A minibinder for a putative MarR family transcriptional regulator from Gordonia

An arginine stands out on this target. It projects from a helix that carries lysines about one turn to either side, so much of the surface is strongly basic. Yet the same helix also offers leucines, an alanine and a glycine, and a binder must satisfy both characters at once. The target is a putative MarR family transcriptional regulator from Gordonia, and the sequence shown may be one domain of it. The structures here are computed, and every effect on binding is a model's presumably reasonable guess, not a measurement.

Target sequence: MNTSTTSARATLPIDEIVDPRWAAWQPFIETSVHLQTLLDDELRTTSGMSLADYHVMLLLAKAPAHRLRMNELSRSMVFSSSRLSYQIDSLGKKGWVTREAVPTDRRGSYAVLSPSGLRALADAGKVHLRSVKRLFVDVLDVDDGQALATALRRIASALEES
Starting binder, 72 residues: MTLREAYLIFRKAANKYLKSKGIDYDDDDDDDEDDAEFYFAFIKELFKDDDDDDEDFKEVLRAYKDFLEAKR

Folding the sequences together gives this model.
């Protein structure tokens, strides 16, 4: 029973008095975790990939020649190098991502999206985005969606400057 | 322009863009105008902001805008 957020929000005027922007914090983080868990479970069930796998593979698909340096990918995912390395090896077992040596840098490697990985991403994307529409997009009215996008872009920009 | 005509123009542009990214969809059998939104959403996920010169993406965007107008 998750009515506690409704009860707390309905009876807590302090946020309105001090700084009403605090009212968004707990719903955002709790709802974000809940949504990501549902999407991750669905991707695993329908496509055999985690939500994190989807995002890694999407970053690779966007990159020239479908490859990125491991350190570039680690920064984009905001993963430690060891976490990313483990994940890339897991994707390698599925035949979706490989490592390749960088000809001019013995310490570096590329993560490379394979043709079968690209197909797996495209197939998963169709299913995934229907779920994103159902669970997220269709729940919002247009004004709420636009306001949310604006707020999140502002926060994302501030995080990039840190 | 009819909704169906606008959809087919969009579908052709979307398939061309996806093929330029190495994705060759063979599901022409899923010929539902409601699928246009998901094709566009996926293409938008693939689009990189620094590809301002991507003429295939520009055509996708133009054709999707026309499809939305025809759908109204």
């Amino acid at each position: 029973m998750n009515t506690s957020t409704t009860s707390a929000r309905a009876t807590l005027p302090i946020d309105e008095i001090v700084d009403p922007r605090w009212a968004a914090w707990q719903p955002f983080i709790e709802t974000s975790v809940h949504l990501q868990t549902l999407l991750d479970d669905e991707l695993r069930t329908t496509s055999g990939m985690s939500l994190a796998d989807y995002h890694v593979m999407l970053l690779l698909a966007k990159a020239p020649a479908h490859r990125l340096r491991m350190n570039e990918l680690s920064r984009s995912m905001v993963f430690s190098s060891s976490r990313l390395s483990y994940q890339i090896d897991s994707l390698g077992k599925k035949g979706w991502v490989t490592r390749e040596a960088v000809p001019t840098d013995r310490r570096g490697s590329y993560a490379v999206l394979s043709p079968s990985g690209l197909r797996a991403l495209a197939d998963a994307g169709k299913v995934h985005l229907r779920s994103v529409k159902r669970l997220f997009v269709d729940v919002l009215d247009v004004d709420d969606g636009q306001a949310l996008a604006t707020a999140l872009r502002r926060i994302a920009s501030a995080l990039e400057e840190s | 322009m009819t909704l169906r005509e606008a959809y087919l123009i969009f579908r052709k542009a979307a398939n061309k863009y996806l093929k330029s990214k190495g994705i060759d969809y063979d599901d022409d059998d899923d010929d539902d105008e409601d699928d246009a939104e998901f094709y566009f959403a996926f293409i938008k996920e693939l689009f990189k902001d620094d590809d301002d010169d991507d003429e295939d993406f520009k055509e996708v965007l133009r054709a999707y805008k026309d499809f939305l107008e025809a759908k109204r």

The arginine is Arg130 of the target, flanked by Lys126 and Lys133. The nonpolar strip comprises Leu118, Leu121, Ala122, Gly125 and Leu129. A second target helix contributes Tyr54, Leu58, Ala61 and Lys62, with His66 in a loop nearby. In the starting model, the binder met this site with the end of its helix 1, the loop that follows, and helix 2. Binder Asp35 and Glu37 formed salt bridges with Arg130 and Lys133, while binder Phe42 lay over the nonpolar strip. This design was the first template.

Mutant 1 carried Phe38→Val/Asp56→Asn. Against the template, the pair was predicted to leave the binder a better binder, and both swaps were carried forward. Phe38, on binder helix 2, had packed against the target's Leu129, Arg130 and Lys133. Val38 kept the first two and exchanged Lys133 for Lys126, which binder Tyr39 now also touched. Residue 56, on helix 4, had no steady target contact before or after. Valine perhaps covered Leu129 adequately while demanding less room than phenylalanine, but the two swaps were not separated.

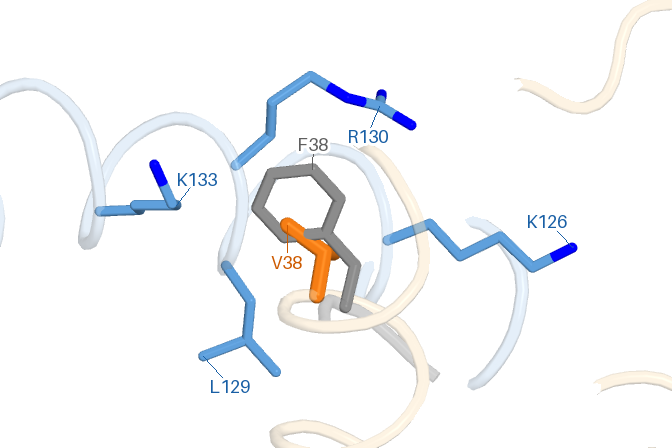
Phe38→Val in the binder, old side chain gray and new one orange, with the target's Lys126, Leu129, Arg130 and Lys133 in blue. Here and below, any dashes link polar atoms that lie close in one sampled model; the description keeps to bonds found in a majority of the models.

Mutant 2 carried Ile23→Phe/Glu45→Gln. Its predicted consequence for complex formation was a gain, and both swaps entered the template. Residue 23, in the loop after helix 1, rested on the target's Leu118 and Ala122 in either form. Gln45, on helix 2, preserved the hydrogen bond to target Tyr54 and the packing on Leu58 and Leu129. Binder Tyr25 lost its contacts with Ala122. The larger aromatic surface of Phe23 probably suited the nonpolar strip, though the pair was tested only together.

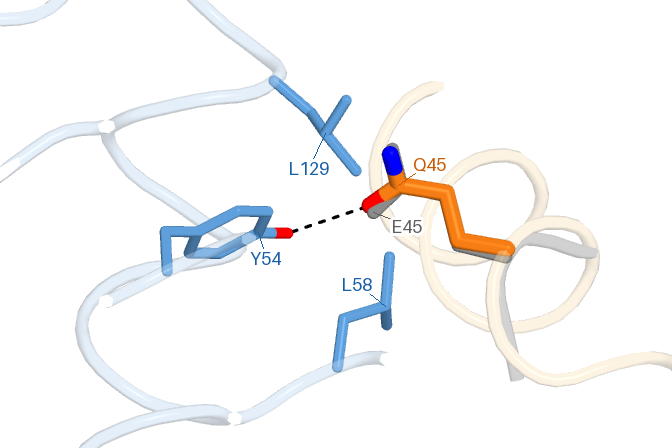
Glu45→Gln in the binder, shown with the target's Tyr54, Leu58 and Leu129.

Mutant 3 carried Tyr25→Ala/Asp29→Glu/Lys48→Thr. Judged against the template, it was predicted to confer improved binding to the target, and all three swaps were kept. Tyr25, in the first loop, gave up a hydrogen bond to target Lys126, and Ala25 made no steady contact. Residue 29 touched nothing steadily in either form. Thr48, in the loop after helix 2, still packed on target Lys62, and binder Asp24 gained a salt bridge with Arg119. Removing a lysine from beside Lys62 may have eased a repulsion between like charges, but no single swap can claim the gain.

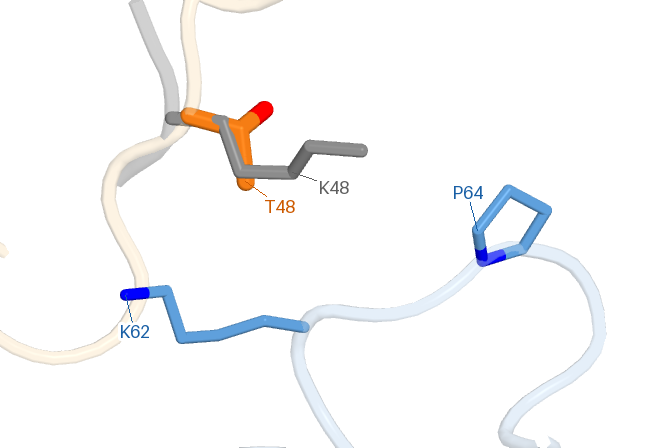
Lys48→Thr in the binder, shown with the target's Lys62 and Pro64.

Mutant 4 carried Asp35→Gln/Phe42→Tyr. Versus the template, it was predicted to bind far worse, so the template stood. Asp35 had formed a salt bridge with target Arg130, which Gln35 only grazed. Phe42, in the middle of helix 2, had packed on the target's Leu121, Ala122, Gly125 and Leu129; Tyr42 lost Leu121. A plausible reason is that tyrosine's hydroxyl brought polarity into a nonpolar contact.

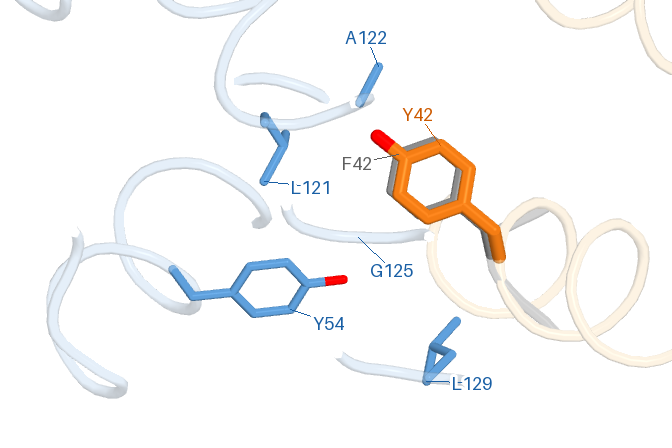
Phe42→Tyr in the binder, shown with the target's Tyr54, Leu121, Ala122, Gly125 and Leu129.

Mutant 5 carried Lys21→Arg/Phe23→Ile/Thr48→Pro. The predicted binding verdict was much worsened, and none of the swaps was retained. At the end of helix 1, residue 21 lost its backbone hydrogen bond to target His66. Ile23 held Leu118 but gave up Leu121 and Ala122, and binder Phe42 also lost Leu121. Pro48 no longer touched Lys62 steadily. The smaller isoleucine probably covered too little of the nonpolar strip, although the other two swaps may share the blame.

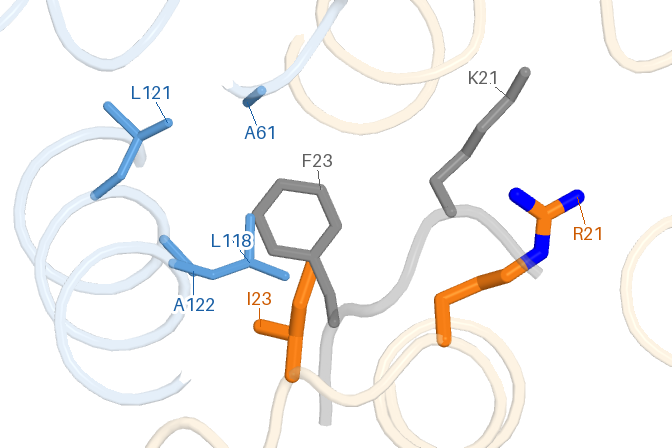
Lys21→Arg and Phe23→Ile in the binder, shown with the target's Ala61, Leu118, Leu121 and Ala122.

Mutant 6 carried Lys21→Met/Asp35→Glu. The pair was predicted to render the binder neither more nor less potent to any clear degree, and the template was unchanged. Met21 kept the backbone hydrogen bond to target His66, and Glu35 kept the salt bridge with Arg130. Binder Val38 lost its packing on Leu129, and Gln45 its packing on Tyr54. Glutamate carries the same charge as aspartate, which probably explains why it could stand in at position 35.

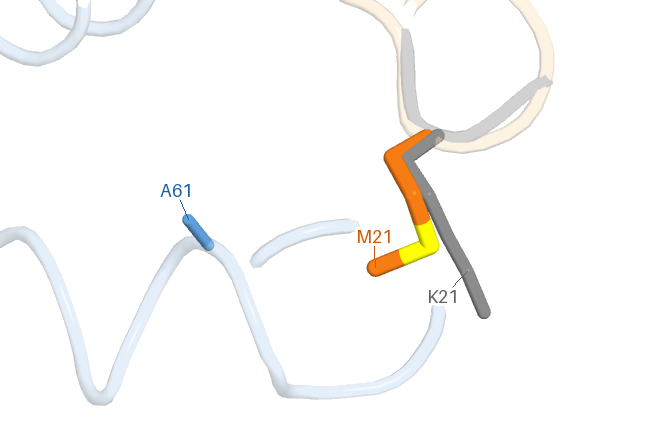
Lys21→Met in the binder, shown with the target's Ala61.

Mutant 7 carried Asp26→Lys/Glu37→Asp/Val38→Ser. Against the template, the trio was predicted to leave the binder a poorer binder, and it was set aside. Asp26, in the first loop, had paired with target Lys126; Lys26 instead lay near Arg119. Asp37 still packed on target Lys133 but lost the salt bridge, and Ser38 lost Lys126 while keeping Leu129 and Arg130. A new positive charge facing a basic surface is a likely contributor, though not an isolated one.

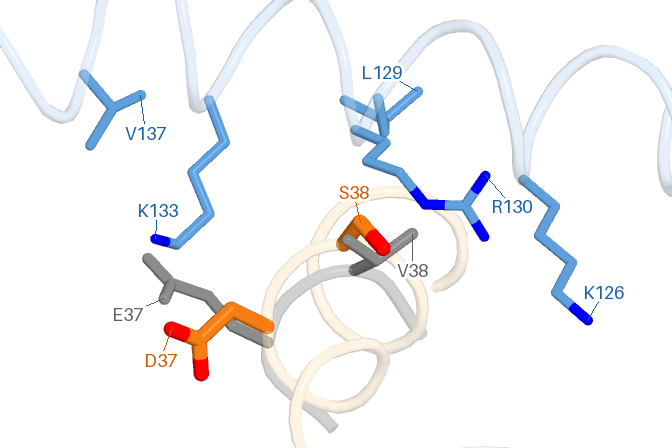
Glu37→Asp and Val38→Ser in the binder, shown with the target's Lys126, Leu129, Arg130, Lys133 and Val137.

Mutant 8 carried Asp24→Val/Gln45→Leu/Leu46→Phe. Its predicted consequence for complex formation was a loss, and the template remained in place. Val24 made no steady contact where Asp24 had paired with target Arg119. Leu45 kept only Leu58, losing Tyr54 and Leu129. Phe46 extended its reach from Leu58 to Ala61 and Lys62, but binder Phe42 lost Leu121 and Thr48 lost Lys62. The probable cost lay in replacing two polar partners with hydrocarbon side chains that could not make the same bonds.

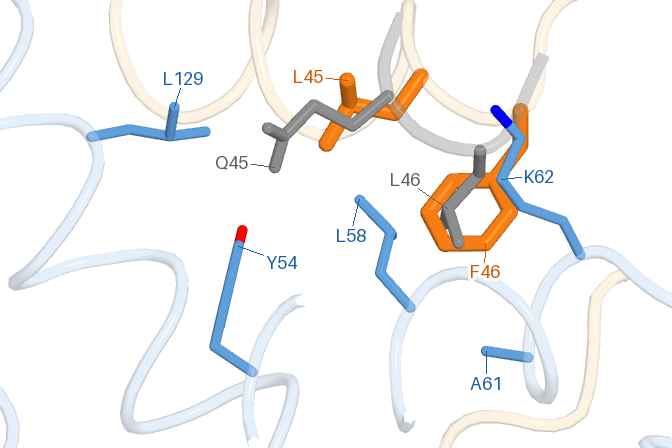
Gln45→Leu and Leu46→Phe in the binder, shown with the target's Tyr54, Leu58, Ala61, Lys62 and Leu129.

Mutant 9 carried Lys21→Arg/Asp35→Lys/Phe42→Ile. Judged against the template, it was predicted to confer diminished binding to the target, and it was not adopted. The Arg21 side chain gained hydrogen bonds to the backbone of target Ala61 and Lys62, and the backbone bond to His66 survived. Lys35 made no steady contact. Ile42 touched Lys126 and Leu129 but lost Leu121, Ala122 and Gly125. Lysine has the same charge as the Arg130 it replaced a partner for, a plausible part of the loss alongside the change at 42.

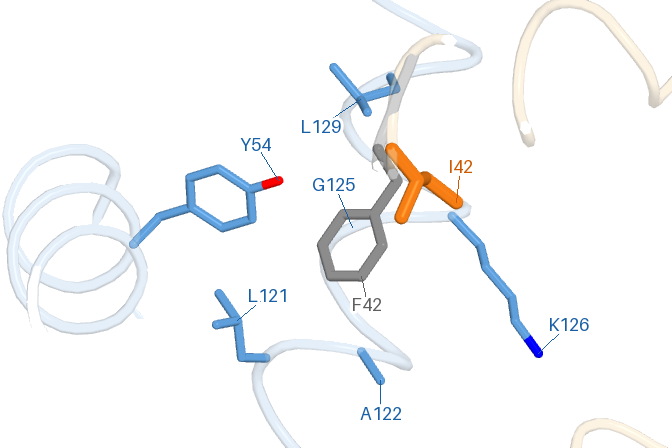
Phe42→Ile in the binder, shown with the target's Tyr54, Leu121, Ala122, Gly125, Lys126 and Leu129.

Mutant 10 carried Asp35→Leu/Val38→Ile/Phe47→Trp. Versus the template, it was predicted to bind about equally well, so the template was retained. Leu35 gave up the salt bridge with target Arg130 but packed on that residue instead. Ile38 kept all of valine's contacts, and residue 47, in the loop after helix 2, only grazed Lys62 in either form. Leucine perhaps compensated by resting on the hydrocarbon part of the arginine.

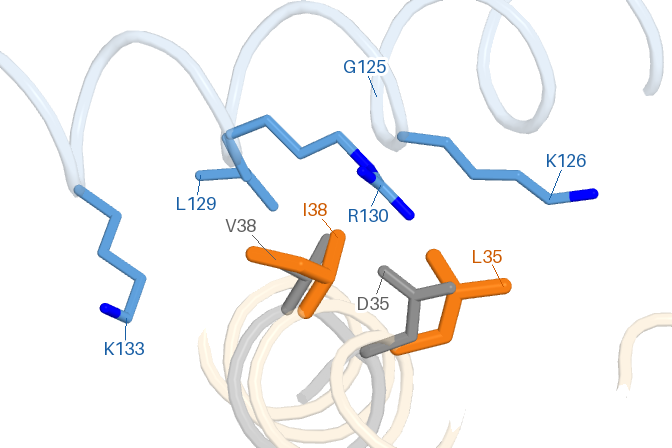
Asp35→Leu and Val38→Ile in the binder, shown with the target's Gly125, Lys126, Leu129, Arg130 and Lys133.

Mutant 11 carried Gly22→Ser/Gln45→Glu/Phe47→Leu. The predicted binding verdict was steady, and the template stayed as it was. Ser22, in the first loop, brushed the target's His66 and Leu118 just as glycine had, and Leu47 remained at the edge near Lys62. Glu45 kept its hydrogen bond to Tyr54 and its packing on Leu58 and Leu129. Glutamate and glutamine are similar in size and can both hydrogen-bond, which probably made them interchangeable here.

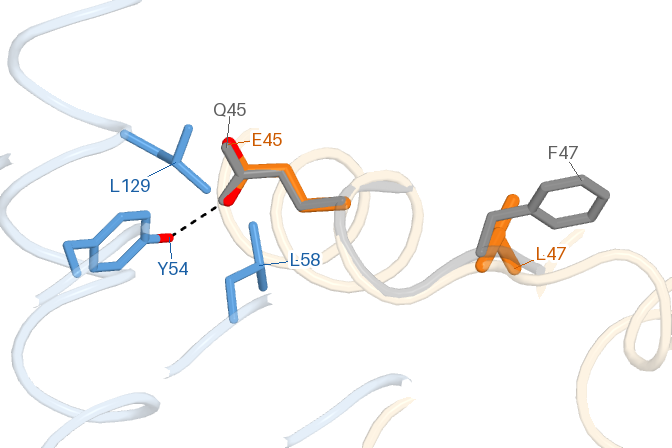
Gln45→Glu and Phe47→Leu in the binder, shown with the target's Tyr54, Leu58 and Leu129.

Mutant 12 carried Gly22→Thr/Leu46→Gln/Phe47→Thr. The trio was predicted to render the binder far less potent at binding the target, and it was dropped. Thr22 actually gained a hydrogen bond and packing with target His66. Leu46, late in helix 2, had packed on target Leu58, which Gln46 merely skimmed, and binder Phe42 lost Leu121. Polar glutamine was probably a poor match for a leucine, though the swaps were not tested singly.

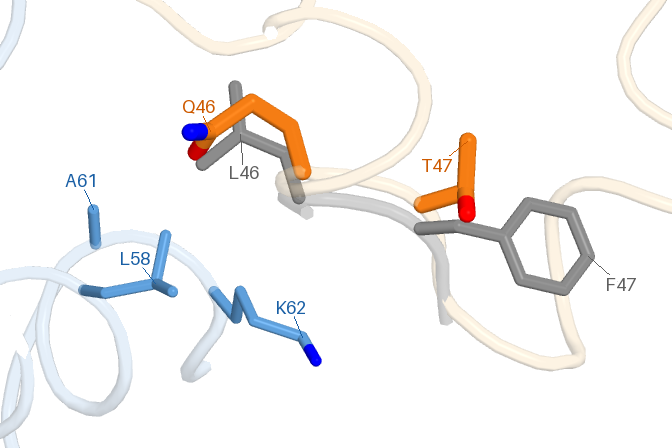
Leu46→Gln and Phe47→Thr in the binder, shown with the target's Leu58, Ala61 and Lys62.

Mutant 13 carried Lys21→Ile/Ala41→Leu. Against the template, the pair was predicted to leave the binder a poorer binder, and neither swap was kept. Ile21 preserved the backbone hydrogen bond to target His66. Ala41, on helix 2, had packed on target Leu129, whereas Leu41 hardly met it, and Gln45 lost its packing on Tyr54. The bulkier leucine may simply have fitted less well there.

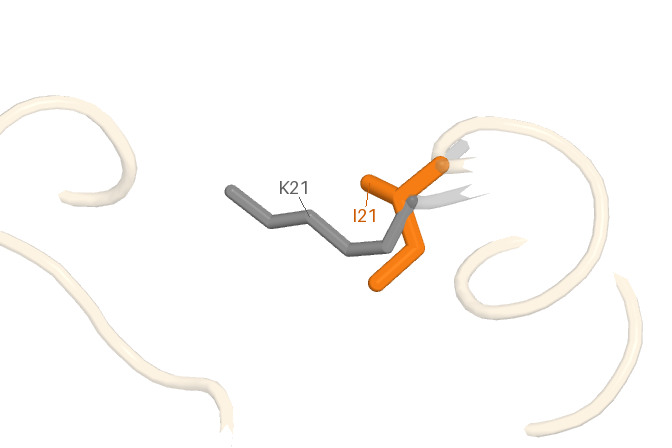
Lys21→Ile in the binder, with no target residue near enough to be drawn.

Mutant 14 carried Lys21→Thr/Phe42→Val. Its predicted consequence for complex formation was a large loss, and the template was untouched. Thr21 kept the backbone hydrogen bond to target His66. Val42 retained only Leu129 of phenylalanine's four contacts, losing Leu121, Ala122 and Gly125. Valine was probably too small to cover the strip.

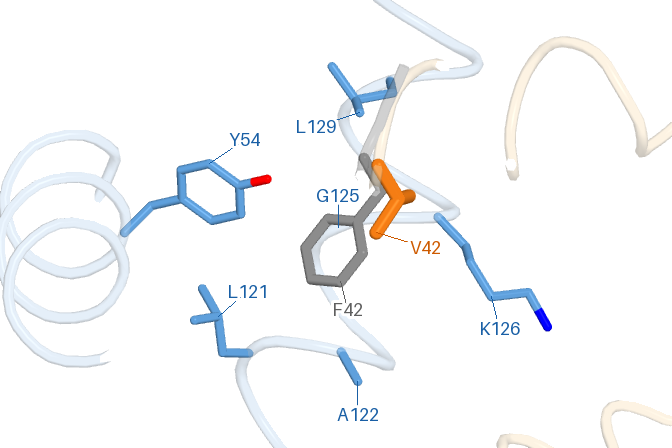
Phe42→Val in the binder, shown with the target's Tyr54, Leu121, Ala122, Gly125, Lys126 and Leu129.

Mutant 15 carried Asp35→Gln/Leu46→Val/Thr48→Val. Judged against the template, it was predicted to confer greatly diminished binding to the target, and it was rejected. Gln35 hydrogen-bonded to target Arg130, Val46 still packed on Leu58, and the backbones of Gln45 and Val48 gained bonds to Lys62. Elsewhere, Lys21 lost His66, Phe23 lost Leu121, and Asp24 lost its salt bridge with Arg119. Why these swaps should disturb the distant loop is not clear from the contacts.

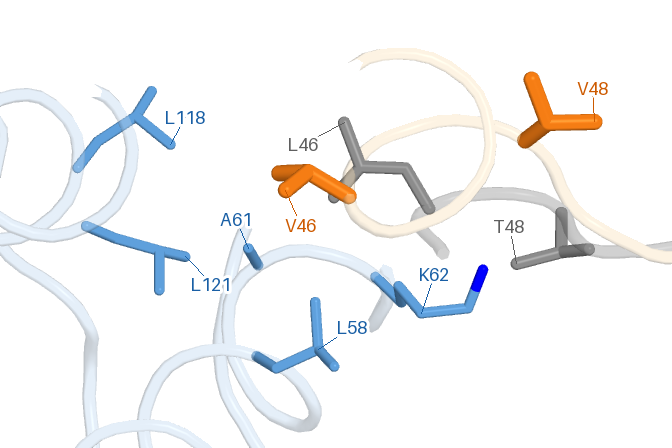
Leu46→Val and Thr48→Val in the binder, shown with the target's Leu58, Ala61, Lys62, Leu118 and Leu121.

Mutant 16 carried Phe23→Met/Leu46→Asp. Versus the template, it was predicted to bind far worse, and the template held. Met23 kept target Leu118 but lost Leu121 and Ala122. Asp46 only skimmed Leu58 and Lys62. Binder Asp24 lost its salt bridge with Arg119, Phe42 lost Leu121, and Gln45 lost its packing on Tyr54. A charged side chain facing Leu58 was probably unfavorable, but the change at 23 may have mattered as much.

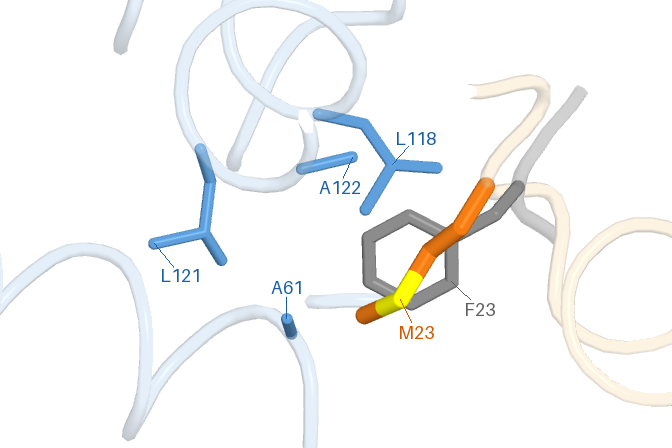
Phe23→Met in the binder, shown with the target's Ala61, Leu118, Leu121 and Ala122.

The best design overall was therefore mutant 3, predicted to bind far better than the starting binder. It combined Ile23→Phe, Tyr25→Ala, Asp29→Glu, Phe38→Val, Glu45→Gln, Lys48→Thr and Asp56→Asn.

Final binder: MTLREAYLIFRKAANKYLKSKGFDADDDEDDDEDDAEVYFAFIKQLFTDDDDDDENFKEVLRAYKDFLEAKR

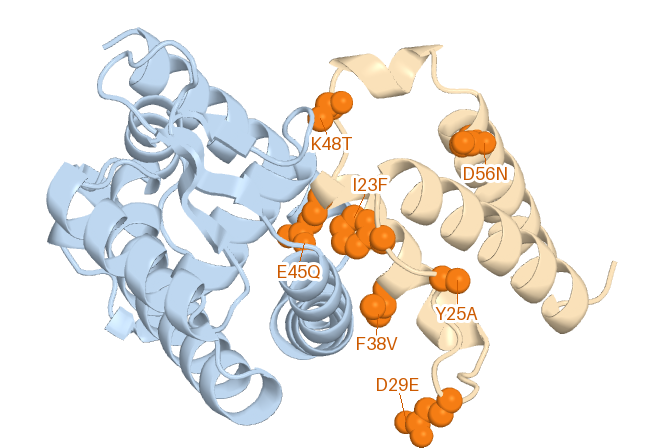
The whole final complex, with the target pale blue, the binder pale orange, and the side chains that differ from the start as orange spheres.

For this target, the predictions favor a binder with a nonpolar core and an acidic rim. Phenylalanine is favored at binder positions 23 and 42, over the strip from Leu118 to Leu129; every alternative tried at 42, and both retreats from Phe23, accompanied a loss. Leucine is favored at 46, against Leu58, and small alanine at 41. Valine or isoleucine serves at 38. Position 45 wants a side chain that can hydrogen-bond to Tyr54, and glutamine and glutamate appear equivalent.

Around this core, acidic residues at 24, 26, 35 and 37 suit Arg119, Lys126, Arg130 and Lys133. Position 35 is the more forgiving, since leucine was tolerated, but lysine and glutamine there appeared only in poorer mutants. At 21 the backbone makes the lasting contact with His66, and methionine was harmless. Threonine remains the favored choice at 48, while 22 and 47 sit at the edge and accepted modest changes.

What to avoid is added positive charge facing the basic helix, polar or undersized side chains over the leucines, and loss of the bond to Tyr54. Most of these swaps were tested in company, so each preference is a lean, not a proof.